Designing a minibinder against coproporphyrinogen oxidase

A histidine on a loop, able both to hydrogen bond and to offer a flat ring for packing, marked one flank of the binding site on the target, coproporphyrinogen oxidase from Enterobacterales. The site also included a β-strand with an available edge and a largely nonpolar helical surface. The structures and binding effects described here, however reasonable they appear, were computed and not measured.

Target sequence: MMKPDAHQVKQFLLNLQDTICQQLSAVDGAEFVEDSWQREAGGGGRSRVLRNGGVFEQAGVNFSHVHGEAMPASATAHRPELAGRSFEAMGVSLVVASA

Starting minibinder, 91 residues: MIFELIRKIKGFEPTIKVKEDEDRERAEVELSDDDGAIVRLTIEYDKKKKILTLELWVFLVDGASLEPDDPDPDELFSADEAINAVKKVVQ

The predicted pose of the binder on its target:
């Protein structure tokens, strides 16, 4: 079995985003609208937003993949020795506002 | 389910922080290894605005990589837990 590298982590998180969106649409009845973006500084993401649904006033499920030359202080609060080091970060976020 | 993914990271000891006050409930679980891989799960509910936020992040510092055993991806995490949290707050 191969170790998960950044590409495999990305695919895992993209699938997580897909599954969450599918299940939230099943709960709400409305569908998400997708917007993919890229950053000039490096990286990109995939945003999916559901608005004015049957259950949710708004729901967002976002995938982000970014990299940088220095870890931000907020990301290293628990590991201050990592501040300032280069990094690659990937994440899925979910924000739900009910009516 | 996030904990089973995190359990695969070499040298991990989870850091768990919980904060609750009149305005919000927040929990953060973080695992990291000696090589600079960080996995963080954050769950926050804003009681006044009725907004649930859930974030799962993987940071790879200085070219680090995750080193898990060979788990089924469905065992590492489940959208079911995210959906259950959503259902509890939209009632």
């Amino acid at each position: 079995m191969m170790k998960p590298d950044a590409h495999q982590v990305k695919q895992f998180l993209l699938n997580l985003q897909d599954t969450i969106c599918q299940q939230l649409s099943a709960v709400d009845g409305a569908e998400f609208v997708e917007d993919s973006w890229q950053r000039e500084a490096g990286g990109g993401g995939r945003s999916r937003v559901l608005r004015n649904g049957g259950v949710f006033e708004q729901a967002g499920v976002n995938f982000s993949h970014v990299h940088g030359e220095a870890m931000p202080a907020s990301a290293t609060a628990h590991r201050p020795e990592l501040a300032g080091r280069s990094f690659e970060a990937m994440g899925v976020s979910l924000v739900v506002a009910s009516a | 389910m996030i904990f089973e993914l995190i359990r695969k990271i070499k040298g991990f000891e989870p850091t768990i922080k919980v904060k609750e006050d009149e305005d919000r409930e927040r929990a953060e679980v973080e695992l990291s290894d000696d090589d600079g891989a960080i996995v963080r799960l954050t769950i926050e509910y804003d009681k006044k605005k009725k907004i649930l936020t859930l974030e799962l992040w993987v940071f790879l510092v200085d070219g680090a990589s995750l080193e898990p055993d060979d788990p089924d991806p469905d065992e590492l995490f489940s959208a079911d837990e995210a959906i259950n949290a959503v259902k509890k707050v939209v009632q």

The binder's fourth strand extended the target's sheet, with Leu52, Leu54, Leu56, Val58 and Leu60 forming backbone hydrogen bonds to target Val96, Leu94, Val92, Met90 and Glu88, respectively. Just beyond it, binder Asp62 formed a salt bridge with target Arg85. Binder Lys17 and Glu28 hydrogen bonded to the loop histidine, His78, while the binder's second helix lay against target residues including Ile20, Leu24 and Phe56. Each trial changed the best design so far, called the template, and was compared with it.

Trial 1 introduced L66A/F77Y, and predicted binding was weaker. Binder Leu66, in a loop, had grazed target Lys3, Pro4 and Val9, whereas alanine made a backbone hydrogen bond with Pro4. Binder residue 77 only brushed target Phe12 with either ring. Elsewhere, binder Asp62 lost a hydrogen bond to the backbone of target Ser86, which may have contributed. Neither change was kept.

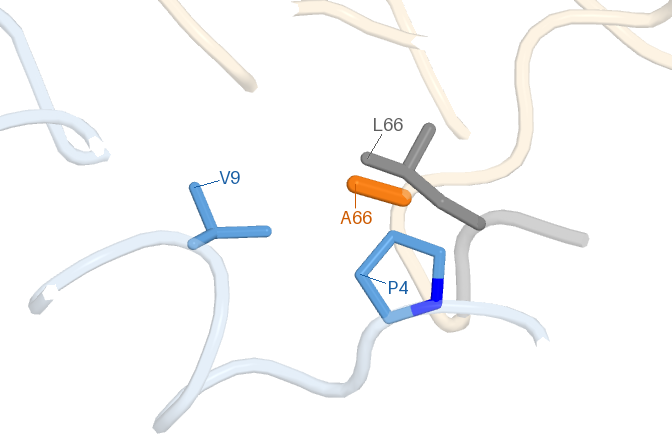
L66A beside target Pro4 and Val9, with the old side chain in gray, the new one in orange and target residues in blue. These views use one predicted model apiece and draw its polar contacts as dashes; a bond that most other predictions lack is treated as absent in the text.

In trial 2, F59L/D70N left computed binding about the same. On the binder's fourth strand, Leu59 retained the phenylalanine's contacts with target Met71 and Ala89 and added Phe87, suggesting that this nonpolar patch did not require an aromatic partner. Binder loop residue 70 had no lasting target contact in either form. The template was unchanged.

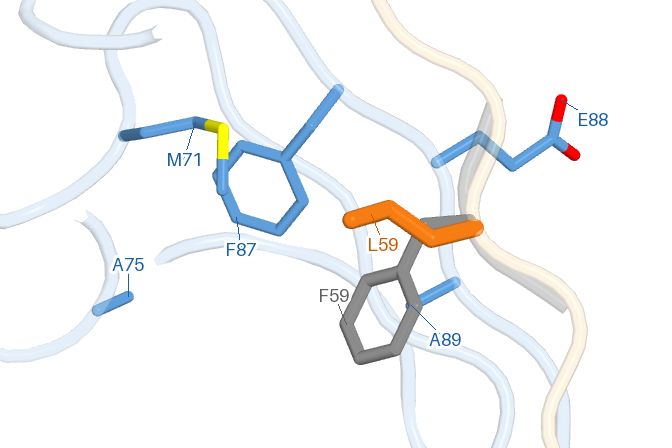
F59L among target Met71, Ala75, Phe87, Glu88 and Ala89.

The I9V/V90I pair of trial 3 was predicted to be harmless, though it offered no gain and was not adopted. Binder loop residue 9 made no steady contact before or after. In the second helix, Ile90 rested against target Val55 and Phe56 as valine had, but lost Ser98. The patch apparently tolerated a slightly larger hydrophobic side chain.

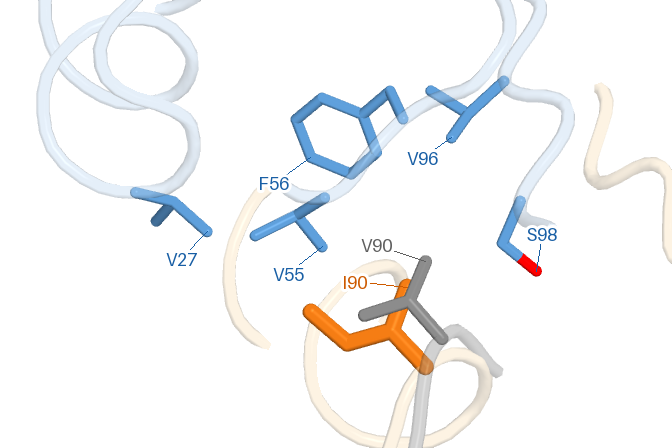
V90I with target Val27, Val55, Phe56, Val96 and Ser98.

Trial 4 tested L54Q/D74L, and computed binding went up. Gln54 preserved both the backbone pairing and the packing of the binder's strand with target Leu94. In the binder loop, Asp74 had lacked a stable partner, but leucine reached target Val9 and Phe12. Binder Thr15 also gained contact with target His78, while binder Leu56 lost target Leu13. Covering nonpolar helical surface with leucine was a plausible source of the gain, although the changes were not tested separately. Both entered the template.

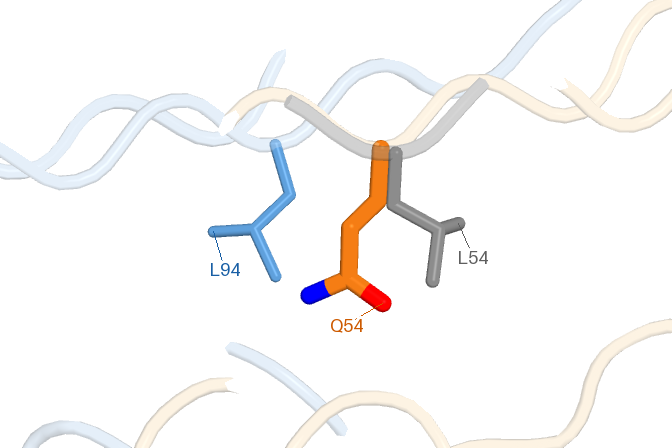
L54Q next to target Leu94.

With L66F/I83Y in trial 5, predicted binding was weaker. Binder Leu66, which in this template sat against target Val9, gave way to a phenylalanine that merely skimmed Lys3 and Pro4. On the second helix, Tyr83 kept target Gln23 but exchanged Leu24 for Val27. The rings may have fitted less well than the aliphatic groups they replaced, and both were discarded.

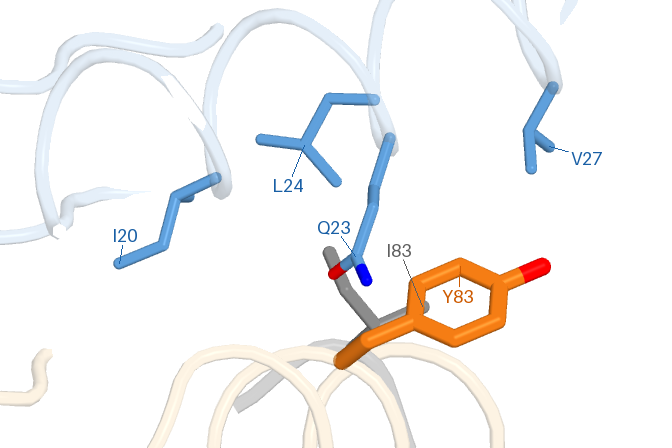
I83Y with target Ile20, Gln23, Leu24 and Val27.

Trial 6, T53F/V90D, was predicted to be harmful. Phe53 on the binder's fourth strand made firmer contact with target Val95 than threonine had. Binder Asp90, however, lost the valine's packing against target Val55 and Phe56 and scarcely reached Ser98. A carboxylate is costly to bury against nonpolar groups, which may have outweighed any benefit on the strand. The template stood.

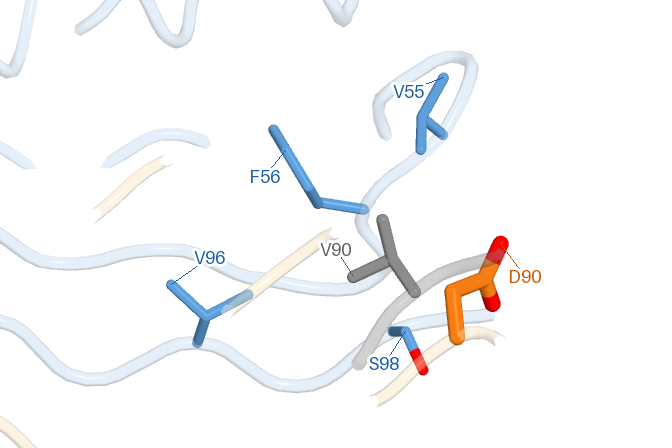
V90D near target Val55, Phe56, Val96 and Ser98.

A82H/I83E, in trial 7, sent computed binding down. Binder Ala82 had rested on target Ile20, and binder Ile83 on Gln23 and Leu24, but neither replacement held a contact. The binder shifted, losing its hydrogen bonds to target Arg79. Added bulk and charge probably suited this helical face poorly, and the pair was dropped.

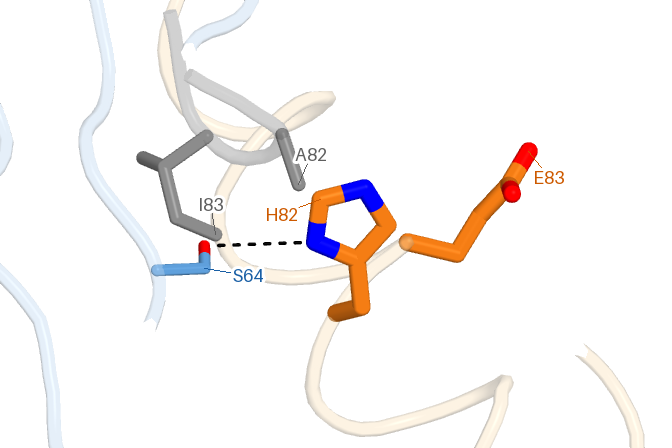
A82H/I83E with target Ser64, the old binder overlaid on the new pose.

Trial 8 made the changes D33N/V86A, which were predicted to strengthen binding. Asn33, on the binder's second strand, kept the backbone hydrogen bond to target Arg79. In the second helix, Ala86 gave up target Leu24 but retained Phe56 and Val96. New packing appeared from binder Leu52, Thr53 and Phe77 to target Val96, Val95 and Leu16, respectively, although binder Gln54 and Ala82 lost some. The smaller side chain may have let its neighbours settle differently, but neither change could be credited alone. This design became the template.

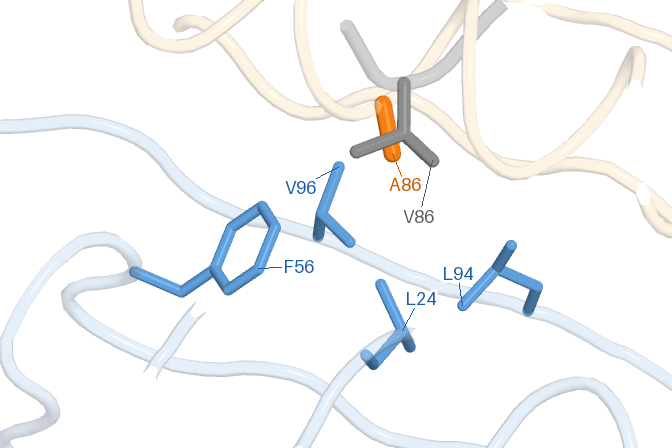
V86A among target Leu24, Phe56, Leu94 and Val96.

After G63S/L66V in trial 9, predicted binding was far weaker. In the binder loop, Gly63 had lightly touched target Lys3, whereas serine hydrogen bonded to Glu88. Binder Val66 lost the leucine's faint contacts with target Asp5 and Val9. The pose moved, and binder Asp62 no longer packed against target Arg85. Both replacements restrict the backbone more than the originals and might have reshaped the loop. Neither was retained.

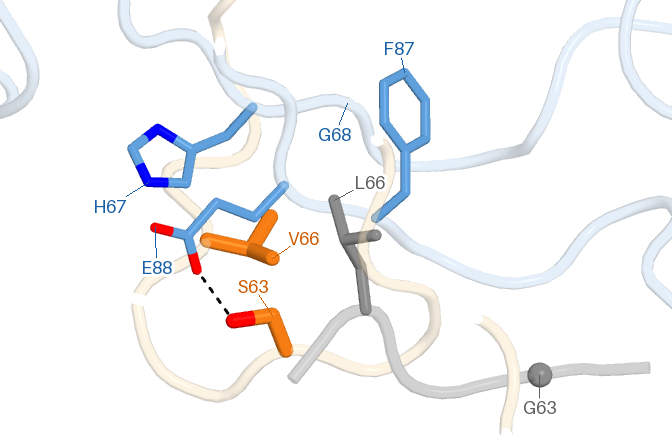
G63S/L66V with target His67, Gly68, Phe87 and Glu88, the old binder overlaid on the new pose.

In trial 10, L66P/E67Q was predicted to weaken binding and was set aside. Binder Pro66 lay more firmly against target Val9 than leucine had, while binder Gln67 lost the glutamate's marginal contact with target Asp5. Binder Leu52 also stopped packing against target Val96. These small differences did not clearly explain the result.

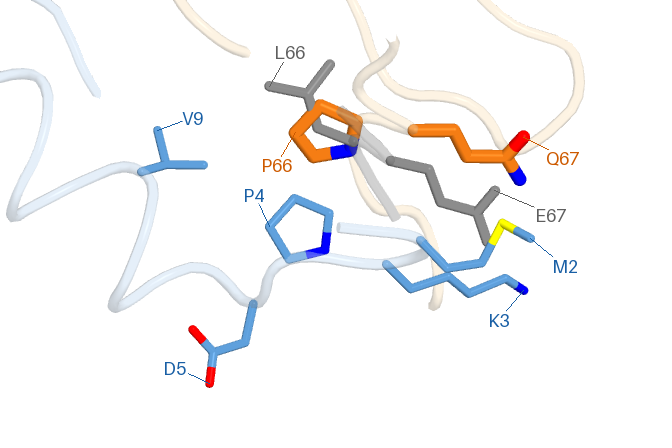
L66P/E67Q beside target Met2, Lys3, Pro4, Asp5 and Val9.

Trial 11 brought in A82G/I83M, and computed binding went down sharply. Binder Ile83 had engaged target Ile20, Gln23 and Leu24, and binder Ala82 had just reached Leu94. Neither new residue stayed in contact, and the displaced binder lost hydrogen bonds to target Arg79 and Ser98. Glycine may have loosened the helix, while flexible methionine may have been a poor substitute for branched isoleucine. The template was kept.

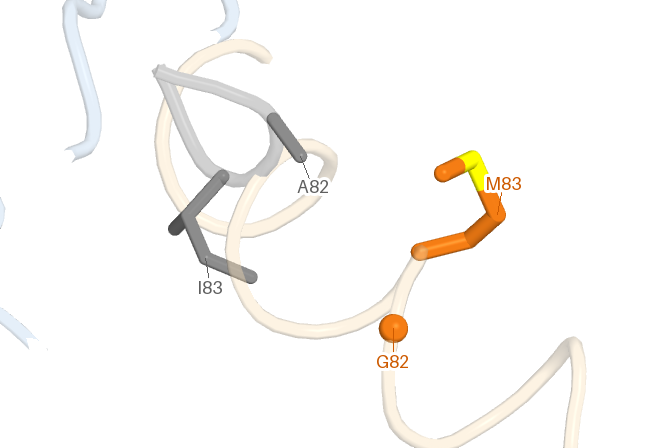
A82G/I83M with the old binder overlaid on the new pose and no target residue near enough to draw.

K50F/Q54R, the pair in trial 12, was predicted to be very harmful and was rejected. Binder Lys50 and Gln54, both on the fourth strand, had paired through their backbones with target Ser98 and Leu94. The variant could not be placed reliably on the target, so there were no new contacts to interpret. Disrupted strand pairing was only a possible cause.

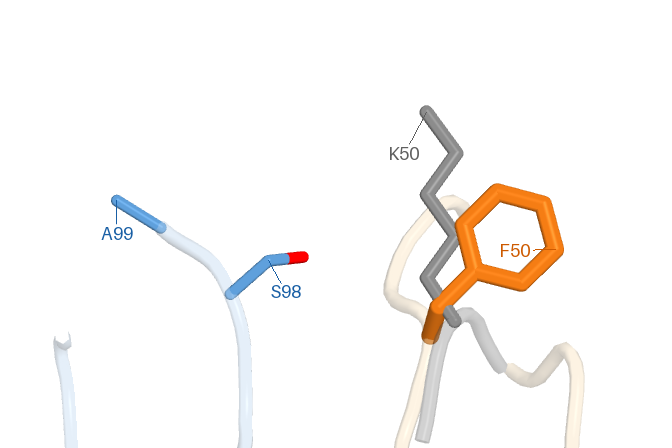
K50F near target Ser98 and Ala99.

Trial 13 combined N33D/L76K, and predicted binding was much weaker. The restored binder Asp33 still made the backbone hydrogen bond to target Arg79, and binder loop residue 76 had no persistent contact as leucine or lysine. Packing was lost elsewhere, between binder Phe77 and target Ile20 and from binder Leu52 and Ala86 to target Val96. The changed residues' own contacts did not account for so large an effect. Neither change was carried forward.

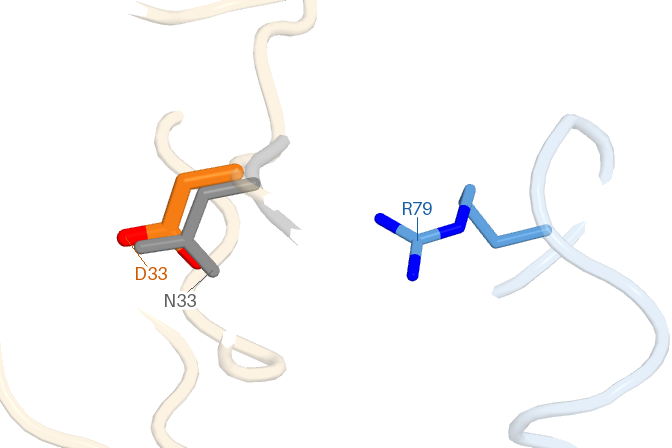
N33D beside target Arg79.

For I38V/F77L in trial 14, computed binding was essentially unchanged, and the template stayed. Shortening binder residue 38, on the third strand, reduced its packing with target Leu82 to a light touch. Binder Leu77 held target Leu16 but lost Ile20. Modest trimming thus seemed tolerable when both side chains remained nonpolar.

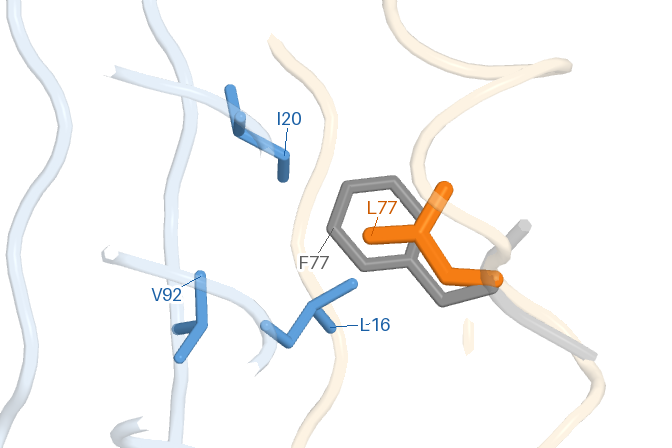
F77L with target Leu16, Ile20 and Val92.

Trial 15, L56F/L66A, was predicted to weaken binding. The binder's new Phe56 maintained the backbone pairing with target Val92 and added packing against Leu13. Binder Ala66 only grazed target Pro4, where leucine had brushed Asp5 and Val9. Packing against target Val96 and Val27 was lost farther along the interface, perhaps offsetting the ring's new contact. The pair was not kept.

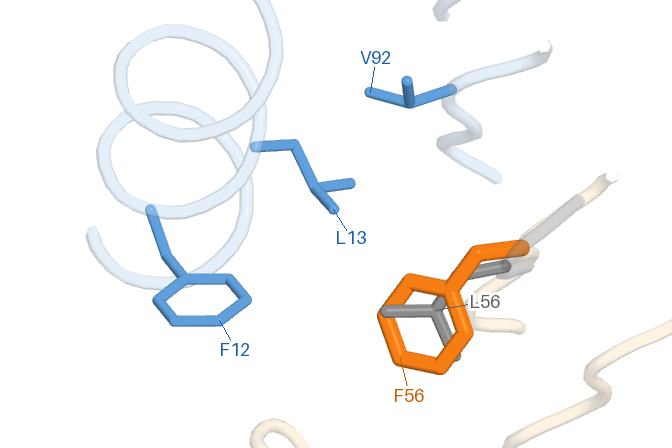
L56F with target Phe12, Leu13 and Val92.

With L74W/D80E in trial 16, computed binding went down. Binder Trp74 lay on target Phe12 as leucine had, and Glu80 in the second helix lost the aspartate's slight contact with target Gln23. Nearby, binder Phe77 came away from target Leu16 and Ile20, suggesting that the bulky indole may have rearranged the loop. These changes were also discarded.

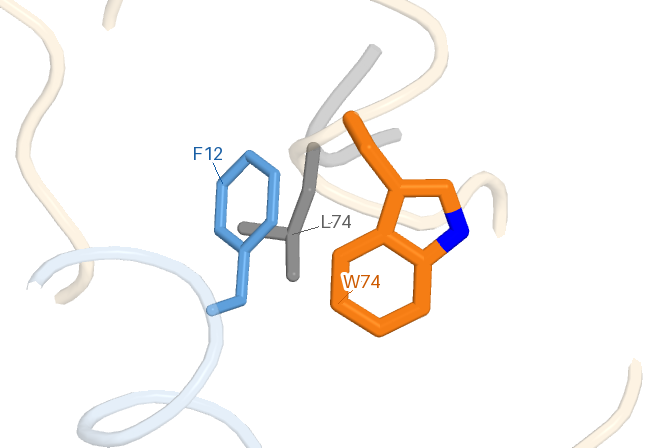
L74W against target Phe12.

The best design was the template produced in trial 8. It carried D33N/L54Q/D74L/V86A, its modelled interface was of high confidence, and its predicted binding was far stronger than that of the starting design.

Final sequence: MIFELIRKIKGFEPTIKVKEDEDRERAEVELSNDDGAIVRLTIEYDKKKKILTQELWVFLVDGASLEPDDPDPLELFSADEAINAAKKVVQ

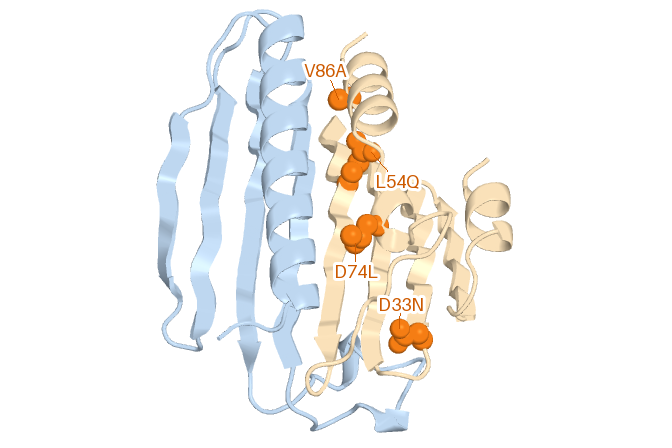
The final complex, with the target in pale blue, the binder in pale orange and side chains that differ from the start as orange spheres.

Overall, the predictions favored a binder whose strand, from Lys50 to Leu60, paired with the target backbone from Ser98 to Glu88. Nonpolar side chains at binder positions 56 to 61 accompanied this pairing, with phenylalanine or leucine acceptable at 59. Position 54 accommodated leucine or glutamine, whereas arginine there, together with K50F, was strongly disfavored. Polar contacts secured the target's loops: binder Lys17 with His78, binder Ser32 and Asn33 with Arg79, and binder Asp62 with Arg85 and Ser86. Of these, only position 33 was varied.

Against the target's nonpolar face, the predictions favored moderately sized hydrophobic groups in the binder: leucine at 74, phenylalanine or leucine at 77, isoleucine at 83 and valine or isoleucine at 90, with small alanines at 82 and 86. They disfavored designs with acidic residues at 83 or 90, large rings at 74 or 83, glycine or histidine at 82, or lysine at 76. Every design that replaced binder Leu66 or Ile83 had weaker predicted binding, even though Leu66 made little contact. Because all changes came in pairs, these preferences at single positions remained inferences.